Fitting a minibinder to a SET domain methyltransferase

This site on a SET domain-containing protein-lysine N-methyltransferase from Bacteroidota mixes oily side chains with acidic ones and exposed loop backbone. A binder must cover the greasy parts without stranding the polar groups.

Target sequence: MNTIATDRDFSLVKTSPVHGRGVFAKRTIPKGTRVFEYAGLRVSKTDLETDLTNGLTTMTFVMNLNKTTAIDGERGGNDARFINHSCNPNCEVLYFNETPYIYAMQEIQEGHELNFDYKLGFDSETILSIDQKKEWFPCNCGSENCRGTLVSN

Starting 90-residue minibinder: MTARERVKQYLDLIGESGDPRAERLRLQFEAYMFPEETFGNPISSRQLAGMMAKTIAALQSDASLSPEGRAALDELEAIVSKIRERMRRQ

Computed backbone of the complex, before any changes:
Amino acid sequence: MNTIATDRDFSLVKTSPVHGRGVFAKRTIPKGTRVFEYAGLRVSKTDLETDLTNGLTTMTFVMNLNKTTAIDGERGGNDARFINHSCNPNCEVLYFNETPYIYAMQEIQEGHELNFDYKLGFDSETILSIDQKKEWFPCNCGSENCRGTLVSN
Amino acid sequence: MTARERVKQYLDLIGESGDPRAERLRLQFEAYMFPEETFGNPISSRQLAGMMAKTIAALQSDASLSPEGRAALDELEAIVSKIRERMRRQ
Repeated sequence: MNTIATDRDFSLVKTSPVHGRGVFAKRTIPKGTRVFEYAGLRVSKTDLETDLTNGLTTMTFVMNLNKTTAIDGERGGNDARFINHSCNPNCEVLYFNETPYIYAMQEIQEGHELNFDYKLGFDSETILSIDQKKEWFPCNCGSENCRGTLVSN
Repeated sequence: MTARERVKQYLDLIGESGDPRAERLRLQFEAYMFPEETFGNPISSRQLAGMMAKTIAALQSDASLSPEGRAALDELEAIVSKIRERMRRQ
């Protein structure tokens, strides 16, 4: 059998030392495995703001799709929403036909937490110094080469 | 007036103080609430809500704000608090 498997075959959710809950490998995951689709309600970014105001979402699990739309993983989502950030990740997000998938970038040993780089960025004229990025958006992912901030280079 | 417009008005009122933490709070709100103005995968997270709450608390403790700026900060605090209360159930 090829490495095609459901997300339930590879992972489980439990408390993370990094933040809140996390996704952990329950058996070794080979490099290149598609572990998840990032599932959830496809919604316009305008509607998402309205939904936040109306209490229909907290916007804690929002994956970008394009300039005008996103996926709200809080509504109809899967365990991909619990994957935490790392500055030195073992997973990456790849888009096919505007669908985000989580792939293993390396072999992931049983018991290890899955993570990807959130790559926070701003489409603005504001330029942050390295010290401002670390102070305003600190990262505590714990990886050896942590950049100290959630903000992408 | 939309929620976006209200929040931006509140941030502008706080920013009239000149306190550099006002710009910090603006960018934290942009990262959390205004997905057209940021990018990333994901574009919002539970950590950002905590960062906003911490910045708001710091401004509440010692910023020199006008009465209008103080009221705006209280409104932003209420918004973030409601969001964080709901996060508790996730």

None of these binders was made or tested; structures and outcomes alike are computed. Each design mutates the parent, the best binder so far. Mutated residues are the binder's, and the partners they touch are the target's.

1. What does L27A/T38S do? L27 in helix 2 rests against target F122, T126, L128, W136 and F137; loop residue T38 meets F122. Result: the pair is predicted to be harmless, and the parent stays. A27 keeps W136 and F137, which may suffice, while S38 only grazes the target.

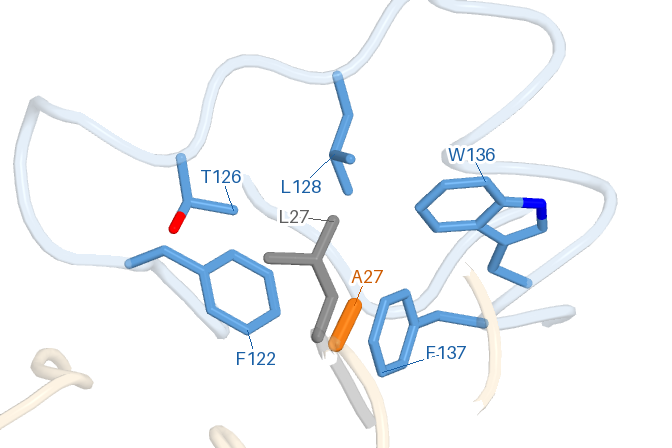
L27A is shown near target F122, W136 and F137, with the old side chain gray, the new orange and target residues blue. The close-ups each come from a single predicted structure, whose polar contacts are dashed; only those that persist from model to model count as bonds in the text.

2. How does P20R/S44L/Q90N fare? P20 in helix 2 brushes W136, S44 in helix 3 hydrogen-bonds to the M59 backbone, and terminal Q90 bonds to R21, T58 and E74. Result: it is predicted to bind worse. The M59 and T58 hydrogen bonds disappear, and R20 seems to offer little in return.

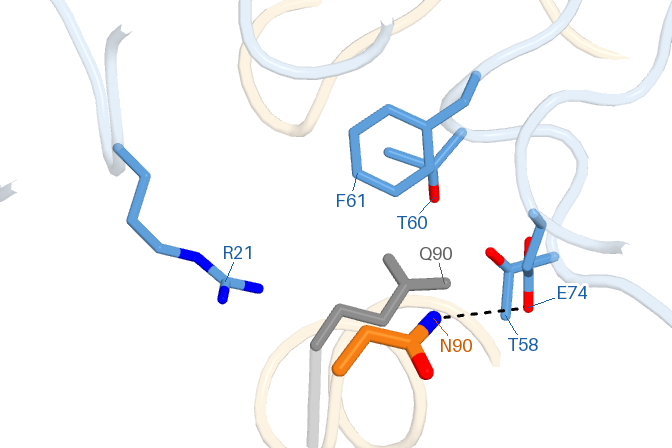
Q90N is shown with target R21, T58 and E74.

3. What about L27W/S44T/R46S? L27 sits on the aromatic patch, S44 bonds to M59, and R46 in helix 3 leans on H19. Result: predicted binding is about unchanged, so the parent stays. W27 keeps leucine's partners, T44 preserves the backbone bond, and S46 hydrogen-bonds to H19, suggesting an even trade.

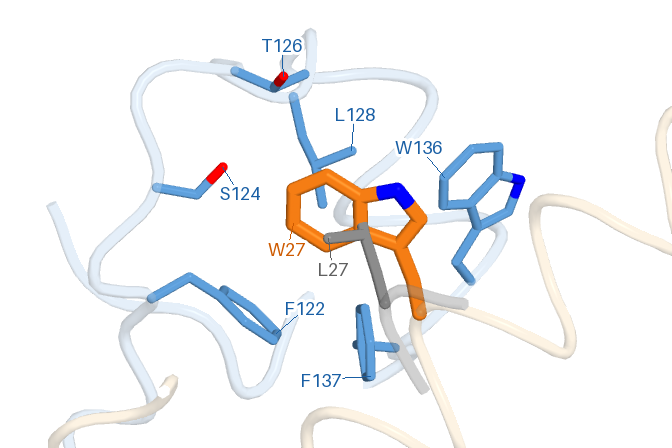
L27W appears among target F122, L128, W136 and F137.

4. What happens with E36P/T38S? In the loop after helix 2, E36 lies near the target's acidic E49, and T38 touches F122. Result: this design is predicted to bind better and becomes the parent. P36 meets L120, S38 bonds to the G121 backbone, and the binder shifts, its R4 and K8 forming salt bridges with target D123 and E125. Less repulsion and a stiffer loop plausibly help, though E36P is never tried alone.

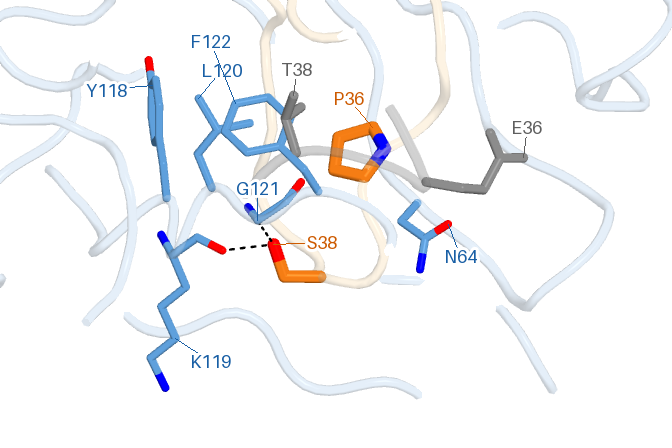
E36P/T38S is overlaid on the new pose near target L120, G121 and F122.

5. Where does E37N/F39I/Q90L lead? Loop residues E37 and F39 touch D123 and Y95 respectively; Q90 bonds to T58 and E74. Result: it is predicted to bind far worse. N37 moves to K67, I39 keeps Y95, and L90 packs without hydrogen bonds. The binder shifts and loses both new salt bridges, with no single mutation clearly responsible.

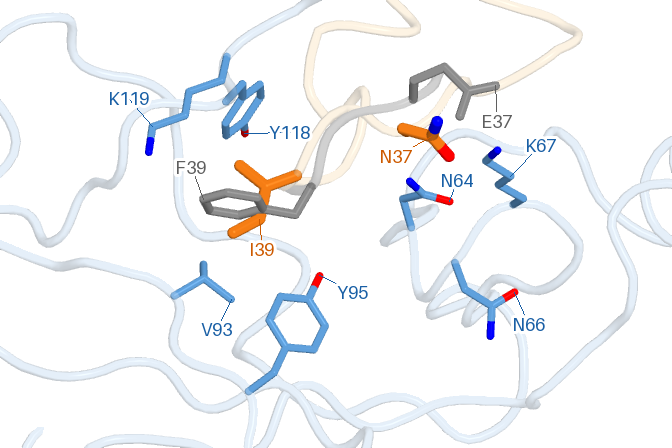
E37N/F39I is drawn with target K67 and Y95.

6. What comes of F39L/L48Y/K82E? F39 touches Y95, L48 in helix 3 lies against W136 and F137, and K82 in helix 4 meets N54 and G55. Result: the set is predicted to destabilize the complex greatly. L39 moves to L65, Y48 moves to L120 and L150, and E82 loses steady contact. Tyrosine may fit the aromatic patch poorly.

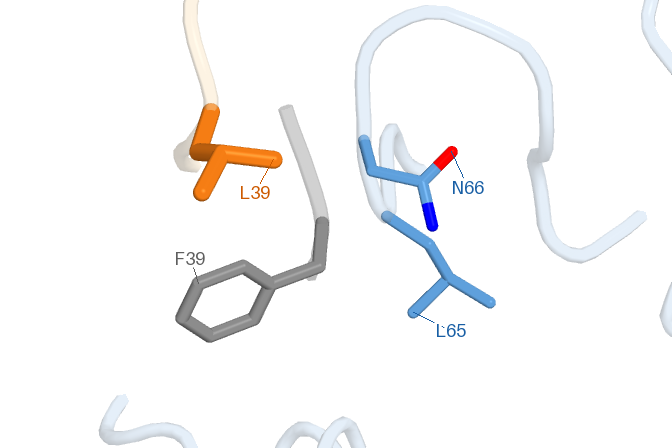
F39L is overlaid on the new pose beside target L65 and N66.

7. How about P42G/K82Q/R86M? P42 in helix 3 touches Y118, and K82 meets N54 and G55. R86 in helix 4 bonds to the L56 backbone and pairs with E74. Result: these mutations are predicted to be very harmful. Q82 gains a bond to the L52 backbone, but G42 merely skims the target. M86 cannot replace arginine's polar interactions, a likely cost.

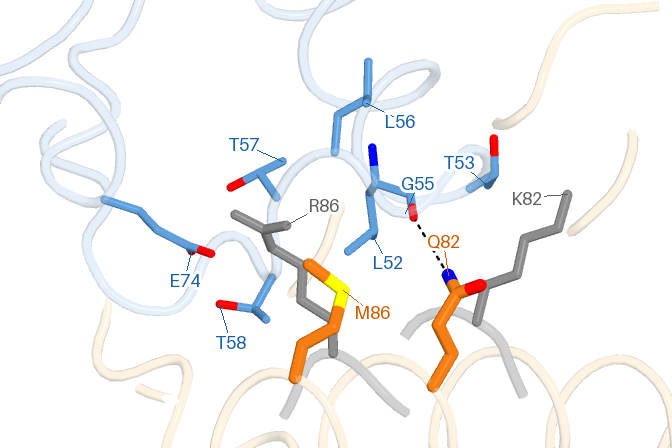
K82Q/R86M is shown with target L52, L56 and E74.

8. What does K8H/F39V/Q47M change? K8 in helix 1 pairs with E125, F39 touches Y95, and Q47 in helix 3 grazes P138. Result: much weaker binding is predicted. V39 adds L65 and N66, and M47 reaches H19 and L150. Mostly uncharged H8 loses the salt bridge, which may help hold the parent's pose.

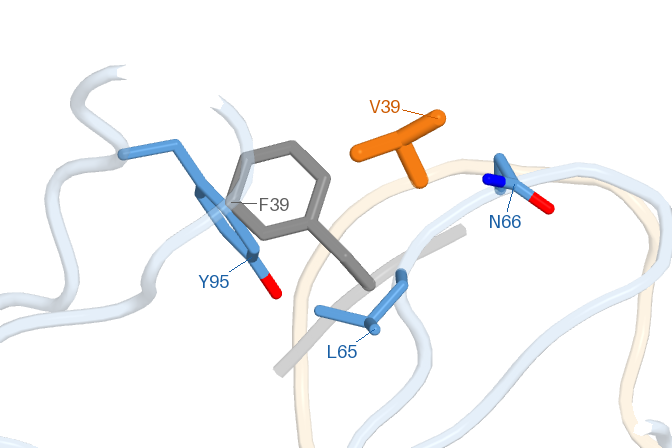
F39V is overlaid on the new pose by target L65, N66 and Y95.

9. What is the effect of L27A/Q90L? L27 now rests on W136, and Q90 bonds to T58 and E74. Result: the pair is predicted to be harmless, and the parent is retained. A27 still reaches W136 and L90 lies against both old partners, so glutamine's hydrogen bonds look dispensable.

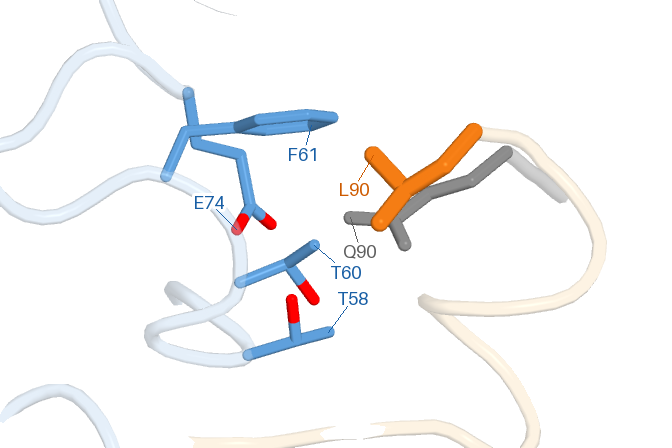
Q90L appears beside target T58 and E74.

10. How does E30A/A31M/R86H compare? In helix 2, E30 touches T126 and A31 nestles among F122, W136 and F137; R86 pairs with E74. Result: it is predicted to bind far worse. A30 loses contact, H86 keeps only T58, and M31 reaches L120 and G121 in a shifted pose. Crowding and the lost salt bridge could both contribute.

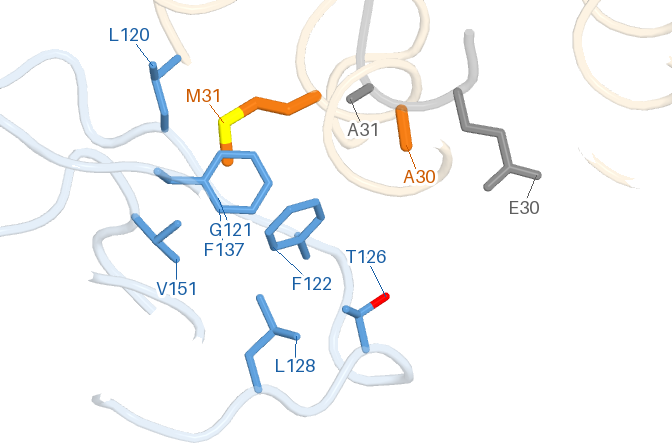
E30A/A31M is drawn with target L120, F122, T126 and F137.

11. What follows from R4E/A31V/E37G? R4 in helix 1 pairs with E49 and D123, A31 faces the aromatics, and E37 touches D123. Result: the trio is predicted to destabilize the complex severely. G37's backbone bonds to K45 and D123, but E4 sets acid beside acid at E49, and V31 trades W136 for L120. Repulsion and bulk are plausible causes.

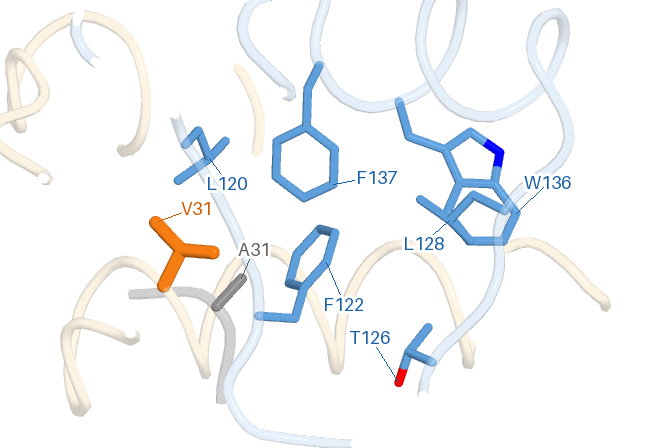
A31V is shown among target L120, F122, W136 and F137.

12. And Y32F/F34K? Y32 in helix 2 touches L52 and bonds to the T58 backbone; loop residue F34 brushes E49 and D123. Result: the pair is predicted to be very harmful. F32 keeps L52 but loses the bond, and K34 finds no steady partner. The missing hydroxyl may matter, though its effect is not isolated.

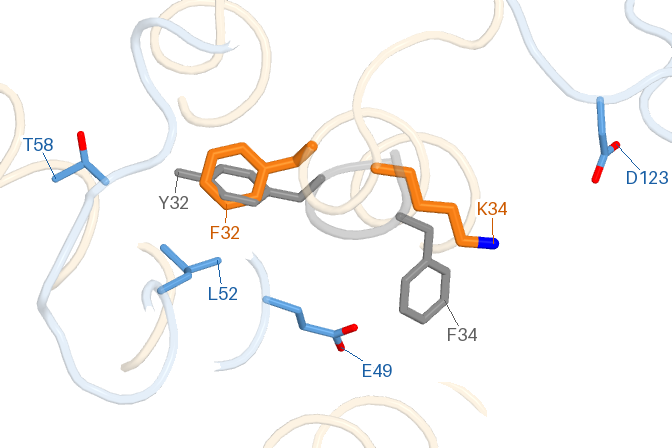
Y32F/F34K appears with target E49, L52, T58 and D123.

13. What does T2I/S44A bring? T2, near the amino terminus, grazes T46, while S44 now touches F137. Result: this design is predicted to bind far worse. I2 loses contact and A44 moves to Y118 as the pose shifts. These local changes do not explain so large a drop.

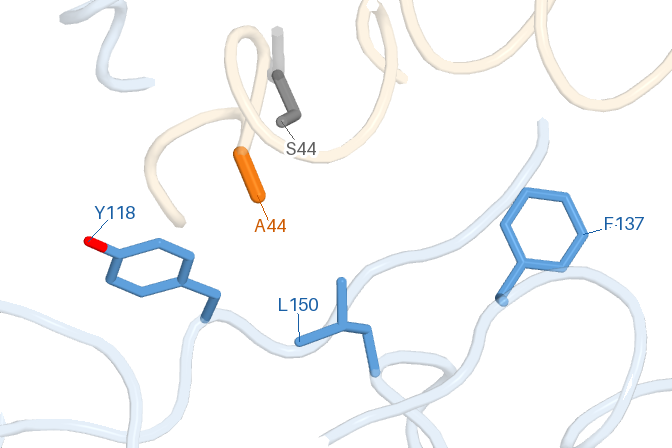
S44A is drawn near target Y118, F137 and L150.

14. How does A31V/E37T/N41P turn out? A31 sits among the aromatics, while loop residues E37 and N41 touch D123 and L120 respectively. Result: predicted binding falls steeply. T37 hydrogen-bonds to D123, P41 meets Y118 and K119, and V31 again loses W136, hinting that this position has little spare room.

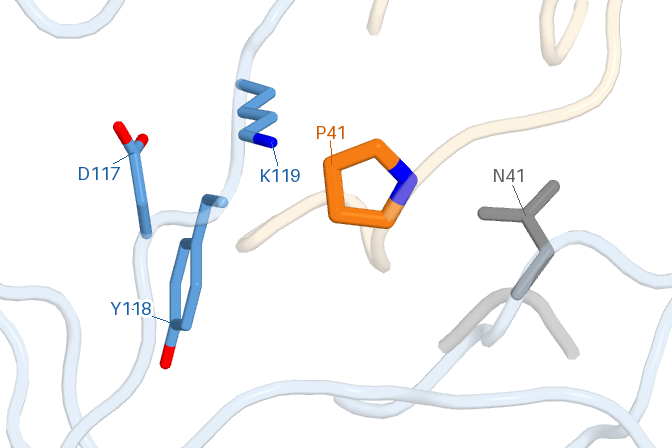
N41P is overlaid on the new pose near target Y118 and K119.

15. What about R4A/P36T/S38D? R4 pairs with E49 and D123, P36 touches L120, and S38 bonds to G121. Result: the combination is predicted to be strongly harmful. T36 finds N64 and F122, but A4 forms no salt bridges and D38 has no steady contact. Weakening the helix and loop attachments together probably unsettles the pose.

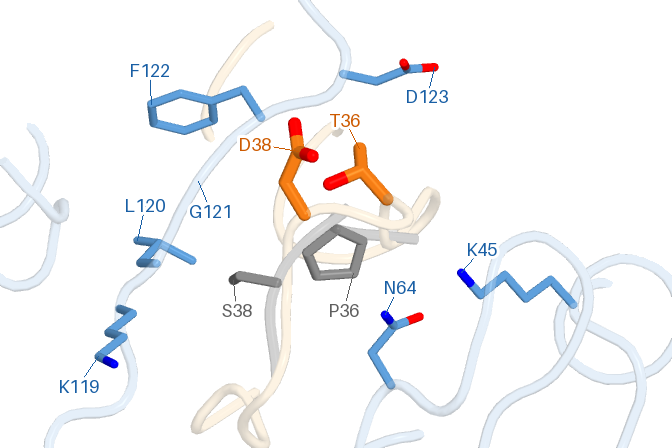
P36T/S38D is shown with target N64, L120, G121 and F122.

16. What does E37N/G40I/S44V do? E37 touches D123, loop residue G40 skims M63, F116 and Y118, and S44 meets F137. Result: it is predicted to stabilize the complex and becomes the parent. I40 makes a backbone-to-backbone hydrogen bond with T60 and packs against L120, F137 and L150. V44 covers F137, P138 and L150, while N37 touches only lightly. Added hydrophobic burial likely outweighs losing the bridge from binder R4 to target D123.

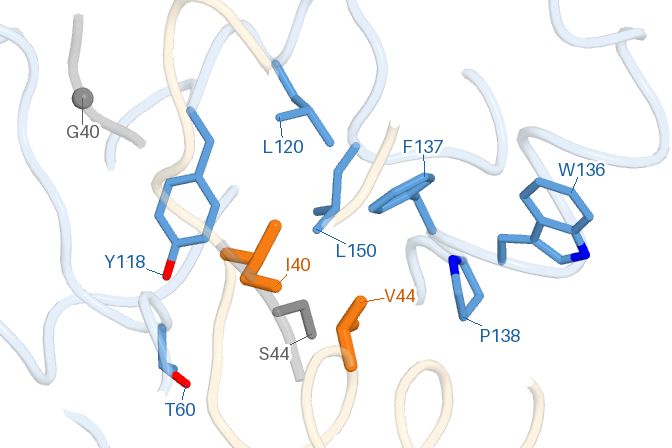
G40I/S44V is overlaid on the new pose with target T60, L120, F137 and L150.

Design 16 is the best overall. It carries E36P/E37N/T38S/G40I/S44V and is predicted to bind far better than the start.

Final sequence: MTARERVKQYLDLIGESGDPRAERLRLQFEAYMFPPNSFINPIVSRQLAGMMAKTIAALQSDASLSPEGRAALDELEAIVSKIRERMRRQ

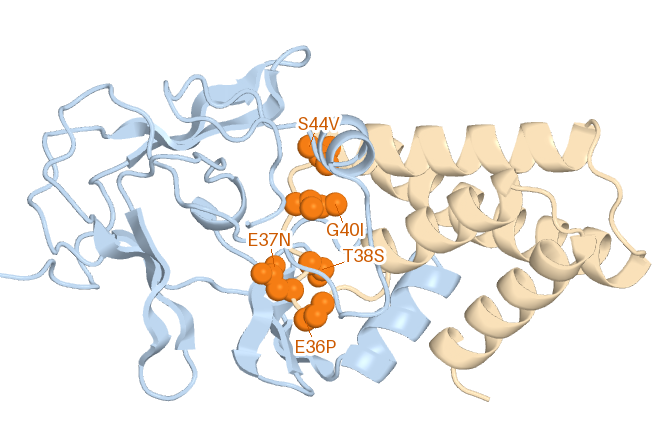
The final complex shows the target in pale blue, the binder in pale orange and the mutated side chains as orange spheres.

The predictions favor a hydrophobic center: branched side chains at binder positions 40 and 44 against target F137 and L150, with small A31 and aliphatic L48 on the aromatic patch. In the binder's loop they favor proline at 36, and phenylalanine at 39, which ends up among target Y38, F61, F116 and Y118.

Around that center, they favor positive binder residues R4, K8 and R86 facing target E49, E125 and E74 respectively, and binder Y32 bonding to the target's T58 backbone. Binder positions 27 and 90 appear more forgiving. The things to avoid are acids near target E49, bulk at binder position 31, and changes that pull helix 1 away from target T50 and E125, as happens in every large predicted loss. Because the mutations come in groups, these single-position preferences remain inferences.